# Shaping an antibody against a Streptomyces nucleotidyltransferase domain protein

The target is a polymerase beta nucleotidyltransferase domain-containing protein from Streptomyces, or possibly one domain of it. The modelled binding site spans helices, strands and loops, mixing acidic side chains with hydrophobic ones.

Target sequence: MPYVEQILDQVLTCCSVNLTEVQLHVFGSAIKPDNRQPKDVDILLVYREGNLSLAHDICDRIRSLVTYPPIDILALSLEEERETNFIEGVNAKRFWPSEDAAN

Starting antibody Fv: VH: QVELVQSGAEVKKPGESLKISCKGSGYRFKYTFMGWVRQAPGKGLEWMGEIFPLNSKTEYSPSFQGQVTISADKSISTAYLQWSSLKASDTAMYYCARSDGYDPAFDYWGQGTLVTVSS VL: DIALTQPASVSGSPGQSITISCTGTSSDVDLDDSVSWYQQHPGKAPKLMIYEATKRASGVSNRFSGSKSGNTASLTISGLQAEDEADYYCSSYASSLRRYVFGGGTKLTVL

Structure prediction before any mutation:
């Protein structure tokens, strides 16, 4: 199992009771093909409108439970993501919800 | 392509145990909820519960809590539904169905496993 | 304590439009945007037709449409065809309770 995938599985485990409320993406150096063990992992959490407080609680839980490597979390609402196109801009890869095709 | 293949039909007597299976392929099994749905003969659909295979977290309908066990073995992409002691009222078609949990709906279904419990 | 109510049966002639309703009947159920609709032919597994109240599943004819108003979701089938004769179920996910509920089902007969 690749190093980054193990970290993302820990993040999913932290969020398991709130998975209907968020989408999770990884970006930055962790998705680069030549960086097998990044020094940090950049995560984008996209939350449903009106759920900012829940999104903060989820981010705090992830930071407290997945302590190594350091996790950098950005949270955006669905509307903020549509307005900024952040996912496309950084080539973020979604890891929740899972895609249908085998990897 | 996504496919859910269930174990074959079962004929059992009251009091016997049973474990039926649902094998998923064509997608990332451990990151997708697997649900179980009962349909008694001539009746409607009833959600029984679900599992998230990554961490084996389960949720059960109150009607089925304590009556069945849902489990999964993510290493072989297989979910299970299990009874320790079958009753005649367990006679039904049992479907597995997957959901991504974020858009909660059952987008792919197994073919069903008919369980018949009679003396 | 979640319940969804559907009519037991509906019927229509080829080419007509019909609508099947699905109404939440419990204080624990707000029909939110998680309503889905399933078609089931005799002896077959259910097939997802509509999700998130209004979105068609992949490969589903645009003759099928979903809508929601208040505590009632609706499935509308236009240009009714013989192969549409089946049982139809609504379902909702109650995120606060982390469980699904199905309606009792509606038998559609094409005359």
């Amino acid at each position: 199992m690749p190093y980054v995938e193990q970290i993302l599985d820990q993040v999913l485990t932290c969020c398991s009771v709130n998975l209907t409320e968020v989408q999770l993406h990884v970006f930055g150096s962790a998705i680069k093909p030549d960086n097998r063990q990044p020094k940090d992992v950049d995560i984008l959490l996209v939350y449903r409108e009106g759920n900012l407080s829940l999104a903060h609680d989820i981010c705090d839980r992830i930071r407290s439970l997945v302590t190594y490597p350091p996790i950098d979390i950005l949270a955006l609402s669905l509307e903020e993501e549509r307005e900024t196109n952040f996912i496309e801009g950084v080539n973020a890869k979604r890891f929740w919800p899972s895609e249908d095709a085998a990897n | 392509q996504v496919e859910l293949v269930q174990s074959g039909a079962e004929v059992k007597k009251p009091g016997e145990s049973l474990k039926i299976s649902c094998k998923g392929s064509g997608y990332r099994f451990k990151y997708t909820f697997m649900g179980w749905v009962r349909q008694a003969p001539g009746k409607g659909l009833e959600w029984m519960g679900e599992i998230f295979p990554l961490n084996s977290k389960t949720e059960y309908s109150p009607s089925f809590q304590g009556q069945v066990t849902i489990s999964a073995d993510k290493s072989i992409s297989t979910a299970y539904l299990q009874w320790s002691s079958l009753k005649a009222s367990d006679t039904a078609m049992y479907y597995c169905a997957r959901s991504d949990g974020y858009d909660p709906a059952f987008d792919y279904w197994g073919q069903g496993t008919l369980v018949t419990v009679s003396s | 304590d979640i319940a969804l109510t559907q009519p037991a049966s509906v019927s229509g002639s080829p080419g007509q439009s019909i609508t099947i309703s699905c109404t939440g009947t419990s204080s624990d159920v707000d029909l939110d945007d998680s309503v889905s609709w399933y078609q089931q032919h005799p002896g077959k597994a259910p097939k997802l037709m509509i999700y998130e109240a209004t979105k068609r599943a992949s490969g589903v004819s645009n003759r099928f449409s979903g809508s929601k108003s208040g505590n009632t979701a609706s499935l509308t089938i236009s240009g009714l065809q013989a192969e549409d004769e089946a049982d139809y179920y609504c379902s909702s996910y109650a995120s606060s309770l982390r469980r699904y509920v199905f309606g009792g089902g509606t038998k559609l007969t094409v005359l």

Antibody residues are marked HC (heavy chain) or LC (light chain), and numbering runs sequentially along each chain instead of following an antibody scheme. Every structure and binding outcome here is a computer prediction, with nothing measured at the bench. Each mutant is made from, and compared with, the best design so far, called the incumbent.

## 1. HC Tyr31→Leu

What happens when leucine replaces this CDR-H1 tyrosine? Predicted affinity falls sharply, and the starting design stays. The tyrosine hydrogen-bonds to target Glu5 and Asp9 and rests against target Asp9, Leu12 and Ser98. Leucine has neither ring nor hydroxyl, which may explain why the mutant finds no reliable binding position.

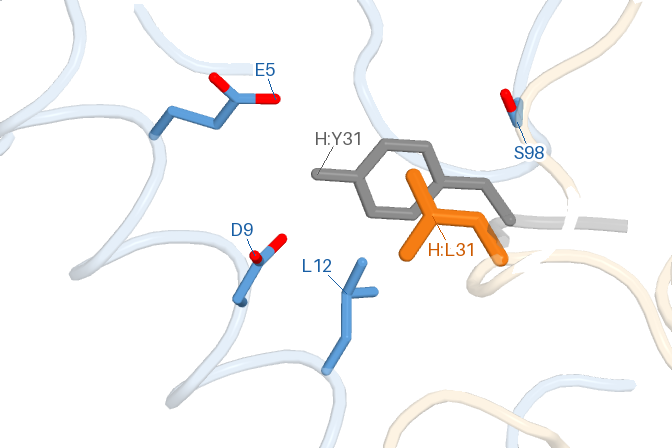
HC Tyr31→Leu is shown with the old side chain in gray, the new one in orange, and target Glu5, Asp9, Leu12 and Ser98 in blue. Each close-up shows one of several predicted models, with close polar atoms joined by dashes; the text goes by what most predictions agree on, which may be fewer bonds.

## 2. HC Lys57→Phe

How does phenylalanine fare in place of this CDR-H2 lysine? It comes out far ahead in the prediction, and the mutant becomes the incumbent. Lysine only grazes target Val17, whereas phenylalanine lies against both Ser16 and Val17 of that target loop. A broad, nonpolar ring probably covers this patch better than a flexible, charged chain.

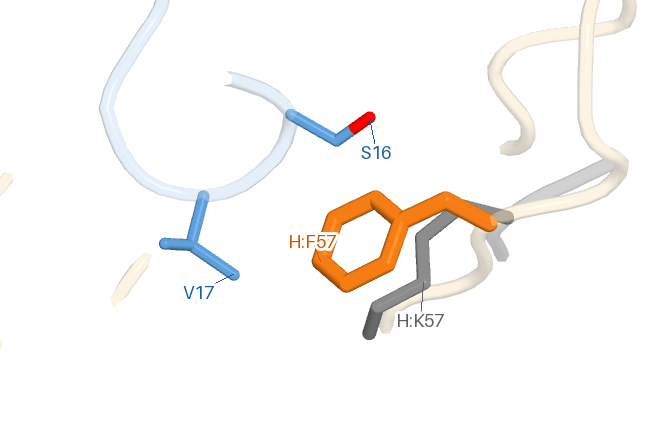
HC Lys57→Phe appears beside target Ser16 and Val17.

## 3. HC Leu54→Ile

Does it matter if this CDR-H2 leucine becomes its isomer? The mutant lands far behind in the prediction and is set aside. Leucine fits against Asp9 and Leu12 on a target helix, while isoleucine yields no dependable complex. Isoleucine branches closer to the backbone, so shape may count here as well as hydrophobicity.

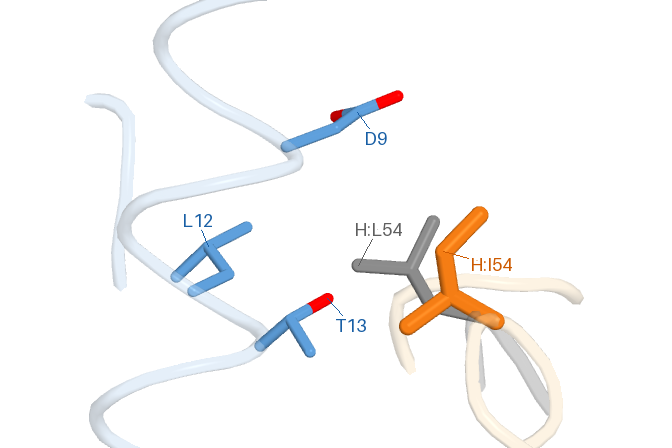
HC Leu54→Ile is laid onto the earlier design's pose, with target Asp9, Leu12 and Thr13.

## 4. HC Thr32→Tyr

What does tyrosine do in place of this CDR-H1 threonine? Predicted affinity rises, and the substitution is carried forward. Threonine makes no lasting contact, but tyrosine leans on target Ser98 and forms hydrogen bonds with target Asp100, including its backbone. The longer side chain seems to bridge a gap to this target loop.

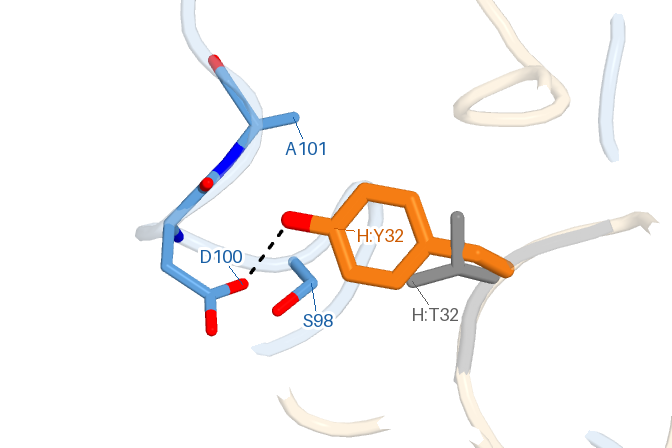
HC Thr32→Tyr is drawn with target Ser98, Asp100 and Ala101.

## 5. HC Tyr102→Val

How does valine compare with tyrosine at this CDR-H3 position? It comes out far behind in the prediction, so the incumbent stands. The tyrosine nestles among target Thr20, Val22, Gln23, Arg48 and Pro97, and its backbone hydrogen-bonds to that arginine. With valine the model cannot place the antibody confidently, plausibly because the side chain is too small to span these residues.

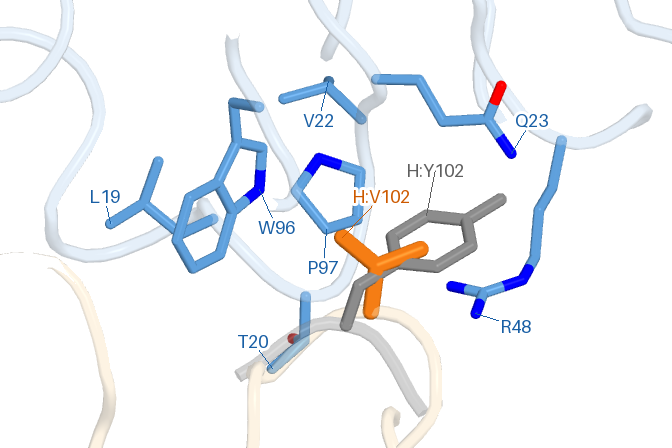
HC Tyr102→Val is shown amid target Thr20, Val22, Gln23, Arg48 and Pro97.

## 6. HC Tyr102→Thr

What about threonine at the same position? Predicted affinity falls steeply, and tyrosine stays. No trustworthy binding arrangement emerges. Threonine offers a hydroxyl but is about the size of valine, so it presumably cannot reproduce the ring's broad packing either.

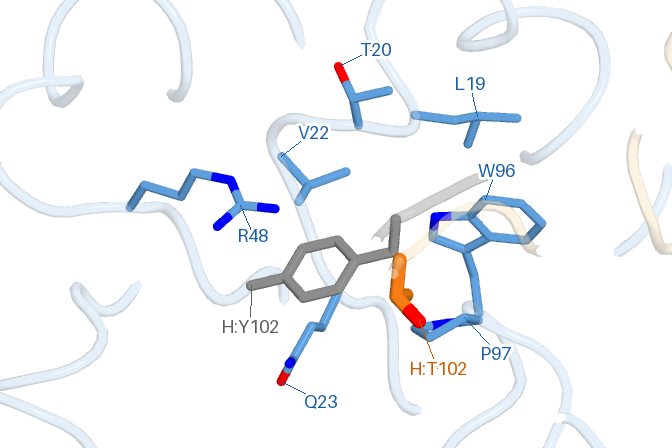
HC Tyr102→Thr is overlaid on the earlier design's pose, near target Thr20, Val22, Gln23, Arg48 and Pro97.

## 7. HC Tyr108→Val

What follows from putting valine at the end of CDR-H3? Predicted affinity is about level, and the incumbent is retained. Neither side chain holds a steady contact with the target. Elsewhere, HC Gly101 gains a backbone-to-backbone hydrogen bond with target Thr20, without an evident net benefit.

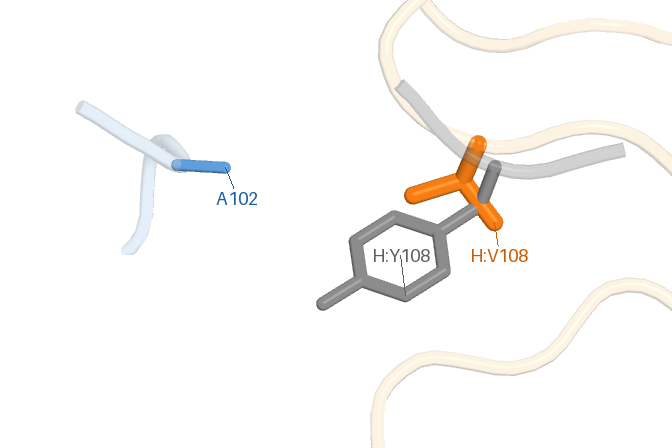
HC Tyr108→Val appears with target Ala102.

## 8. HC Tyr31→Arg

How does arginine do at this CDR-H1 position? The mutant trails far behind in the prediction and is dropped. In the incumbent, tyrosine hydrogen-bonds to target Asp9 and presses against it and target Leu12. Arginine keeps the leucine contact and forms salt bridges with target Glu5 and Asp9, so the contacts alone do not explain the loss. Perhaps charge pairing cannot make up for the fit of a rigid, hydroxyl-bearing ring.

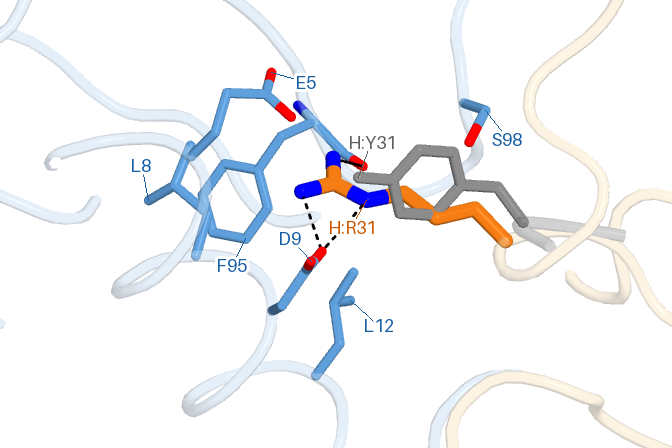
HC Tyr31→Arg is drawn among target Glu5, Leu8, Asp9, Leu12, Phe95 and Ser98.

## 9. HC Asp107→Leu

What comes of exchanging this CDR-H3 acid for leucine? The prediction is essentially unchanged, and the substitution is not adopted. The aspartate lies near the like-charged target Asp100 in the starting design, but has no persistent target contact in the incumbent. Leucine makes none either.

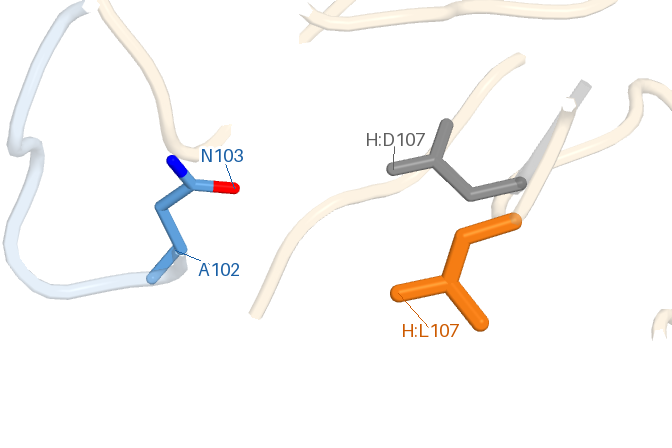
HC Asp107→Leu is shown with target Ala102 and Asn103.

## 10. HC Leu54→His

Where does histidine at this CDR-H2 position leave the design? It ends up far behind in the prediction, and leucine remains. Leucine's packing against target Asp9 and Leu12 gives way to an uncertain complex. Since a polar ring and isoleucine both fare poorly, this spot appears to prefer leucine's particular nonpolar shape.

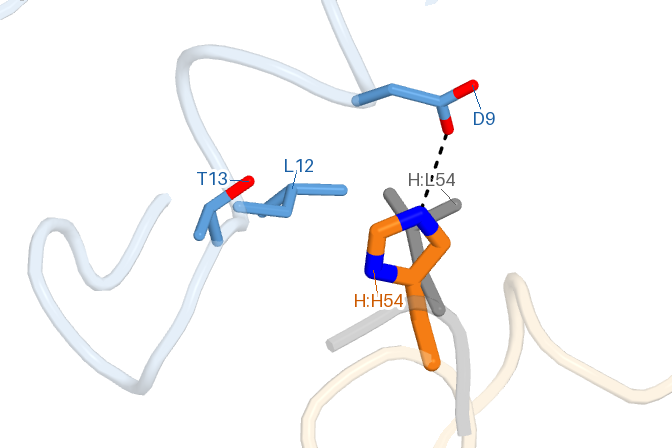
HC Leu54→His appears alongside target Asp9, Leu12 and Thr13.

## 11. HC Tyr102→Gln

What if glutamine takes this CDR-H3 position? Predicted affinity drops a long way, leaving the incumbent in place. Glutamine is longer than valine or threonine and can form hydrogen bonds, yet it too gives no convincing binding mode. The missing feature is likely tyrosine's large, flat surface.

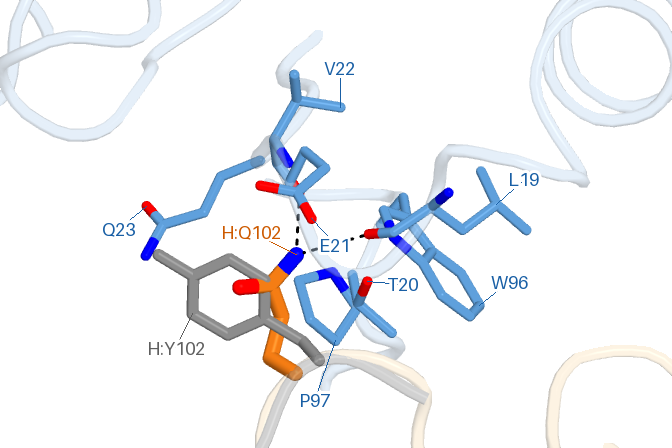
HC Tyr102→Gln is drawn near target Thr20, Val22, Gln23, Trp96 and Pro97.

## 12. HC Gly101→Asn

How does the design respond when this CDR-H3 glycine acquires a side chain? It comes out far behind in the prediction, and glycine is kept. Glycine brushes target Leu19, Thr20 and Trp96, whereas the asparagine mutant has no well-defined placement. A side chain may crowd this spot or disfavor the loop's backbone shape.

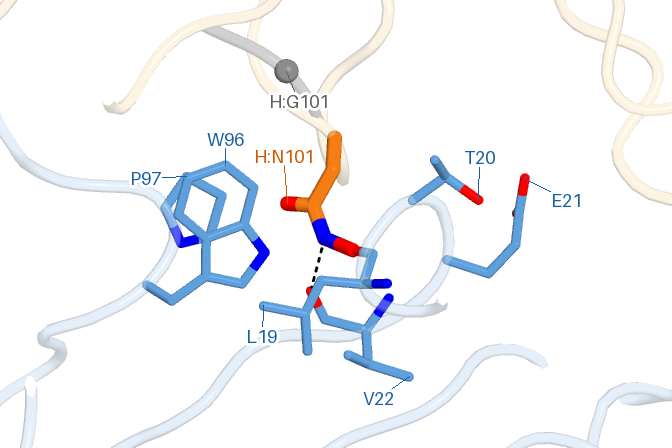
HC Gly101→Asn is shown with target Leu19, Thr20 and Trp96.

## 13. HC Lys30→Leu

What is the effect of leucine in place of this CDR-H1 lysine? Predicted affinity falls heavily, and the incumbent holds. Lysine forms a salt bridge with target Asp9, which leucine cannot do, and the mutant's binding position is unresolved. That charge pair probably helps anchor the loop to the acidic helix.

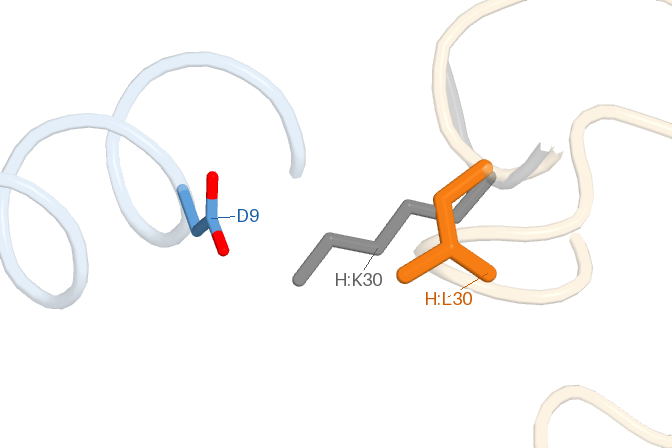
HC Lys30→Leu is laid onto the earlier design's pose beside target Asp9.

## 14. LC Ser95→Arg

How does arginine compare with serine in CDR-L3? It comes out ahead in the prediction, making this mutant the incumbent. Serine only skims target Thr20 and Glu21, while arginine hydrogen-bonds to the backbone of the first and forms a salt bridge with the second. It also lies against target Arg48, and the new contacts apparently outweigh the closeness of like charges. Elsewhere, HC Gly101 gains a backbone hydrogen bond with target Thr20.

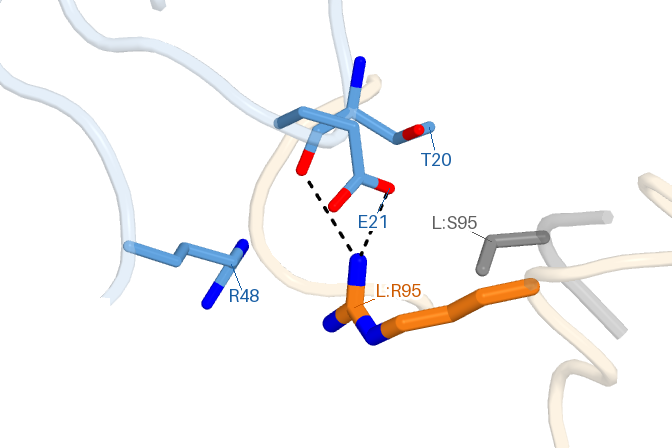
LC Ser95→Arg appears with target Thr20, Glu21 and Arg48.

## 15. HC Tyr102→Gln

What does this substitution do with LC Arg95 present? Predicted affinity again falls sharply, and the incumbent stays. Tyrosine here has its earlier contacts plus a hydrogen bond to target Gln23, whereas glutamine scarcely reaches target Thr20. The backbone bond between HC Gly101 and target Thr20 also disappears, suggesting that the ring helps seat the neighboring stretch of loop.

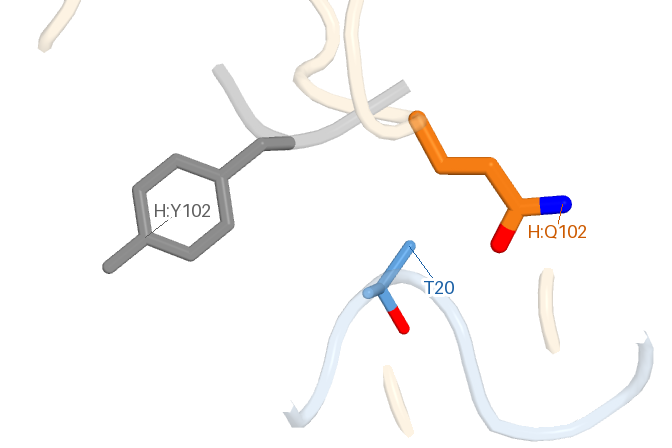
HC Tyr102→Gln is shown with target Thr20, with the old binder laid onto the new pose.

## The best design and what the target favors

The best design carries HC Thr32→Tyr / HC Lys57→Phe / LC Ser95→Arg. It comes out far ahead of the start in the prediction, with a confidently modelled interface.

Final antibody Fv: VH: QVELVQSGAEVKKPGESLKISCKGSGYRFKYYFMGWVRQAPGKGLEWMGEIFPLNSFTEYSPSFQGQVTISADKSISTAYLQWSSLKASDTAMYYCARSDGYDPAFDYWGQGTLVTVSS VL: DIALTQPASVSGSPGQSITISCTGTSSDVDLDDSVSWYQQHPGKAPKLMIYEATKRASGVSNRFSGSKSGNTASLTISGLQAEDEADYYCSSYARSLRRYVFGGGTKLTVL

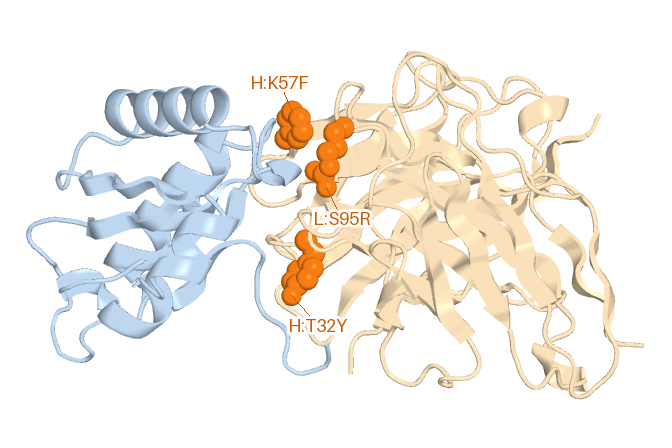
The whole final complex shows the target in pale blue and the binder in pale orange, with side chains that differ from the start as orange spheres.

The predictions favor an interface rich in aromatic rings. HC Tyr102 spreads across target Thr20, Val22, Gln23, Arg48 and Pro97, while HC Gly101 brings its backbone up to target Thr20. HC Phe57 covers target Ser16 and Val17, and HC Tyr32 reaches target Ser98, bonding to its backbone in the final model. HC Phe33 and HC Phe52 rest on target Leu19 and Trp96, although no mutant tests them.

Along the target's acidic helix, the predictions prefer tyrosine at HC 31 and leucine at HC 54. They also favor well-placed positive charges, with HC Lys30 at target Asp9 and LC Arg95 at target Glu21. The untested HC Arg28 pairs similarly with target Glu5.

To preserve predicted affinity, avoid smaller nonaromatic residues at HC 102, added bulk at HC 101, a different shape at HC 54 and loss of the charge at HC 30. Avoid giving up HC Tyr31, even for salt bridges. The substitutions tried at HC 107 and HC 108 change little, while the predicted gains all come from positions with little or no contact, where a larger side chain of suitable chemistry can reach the target.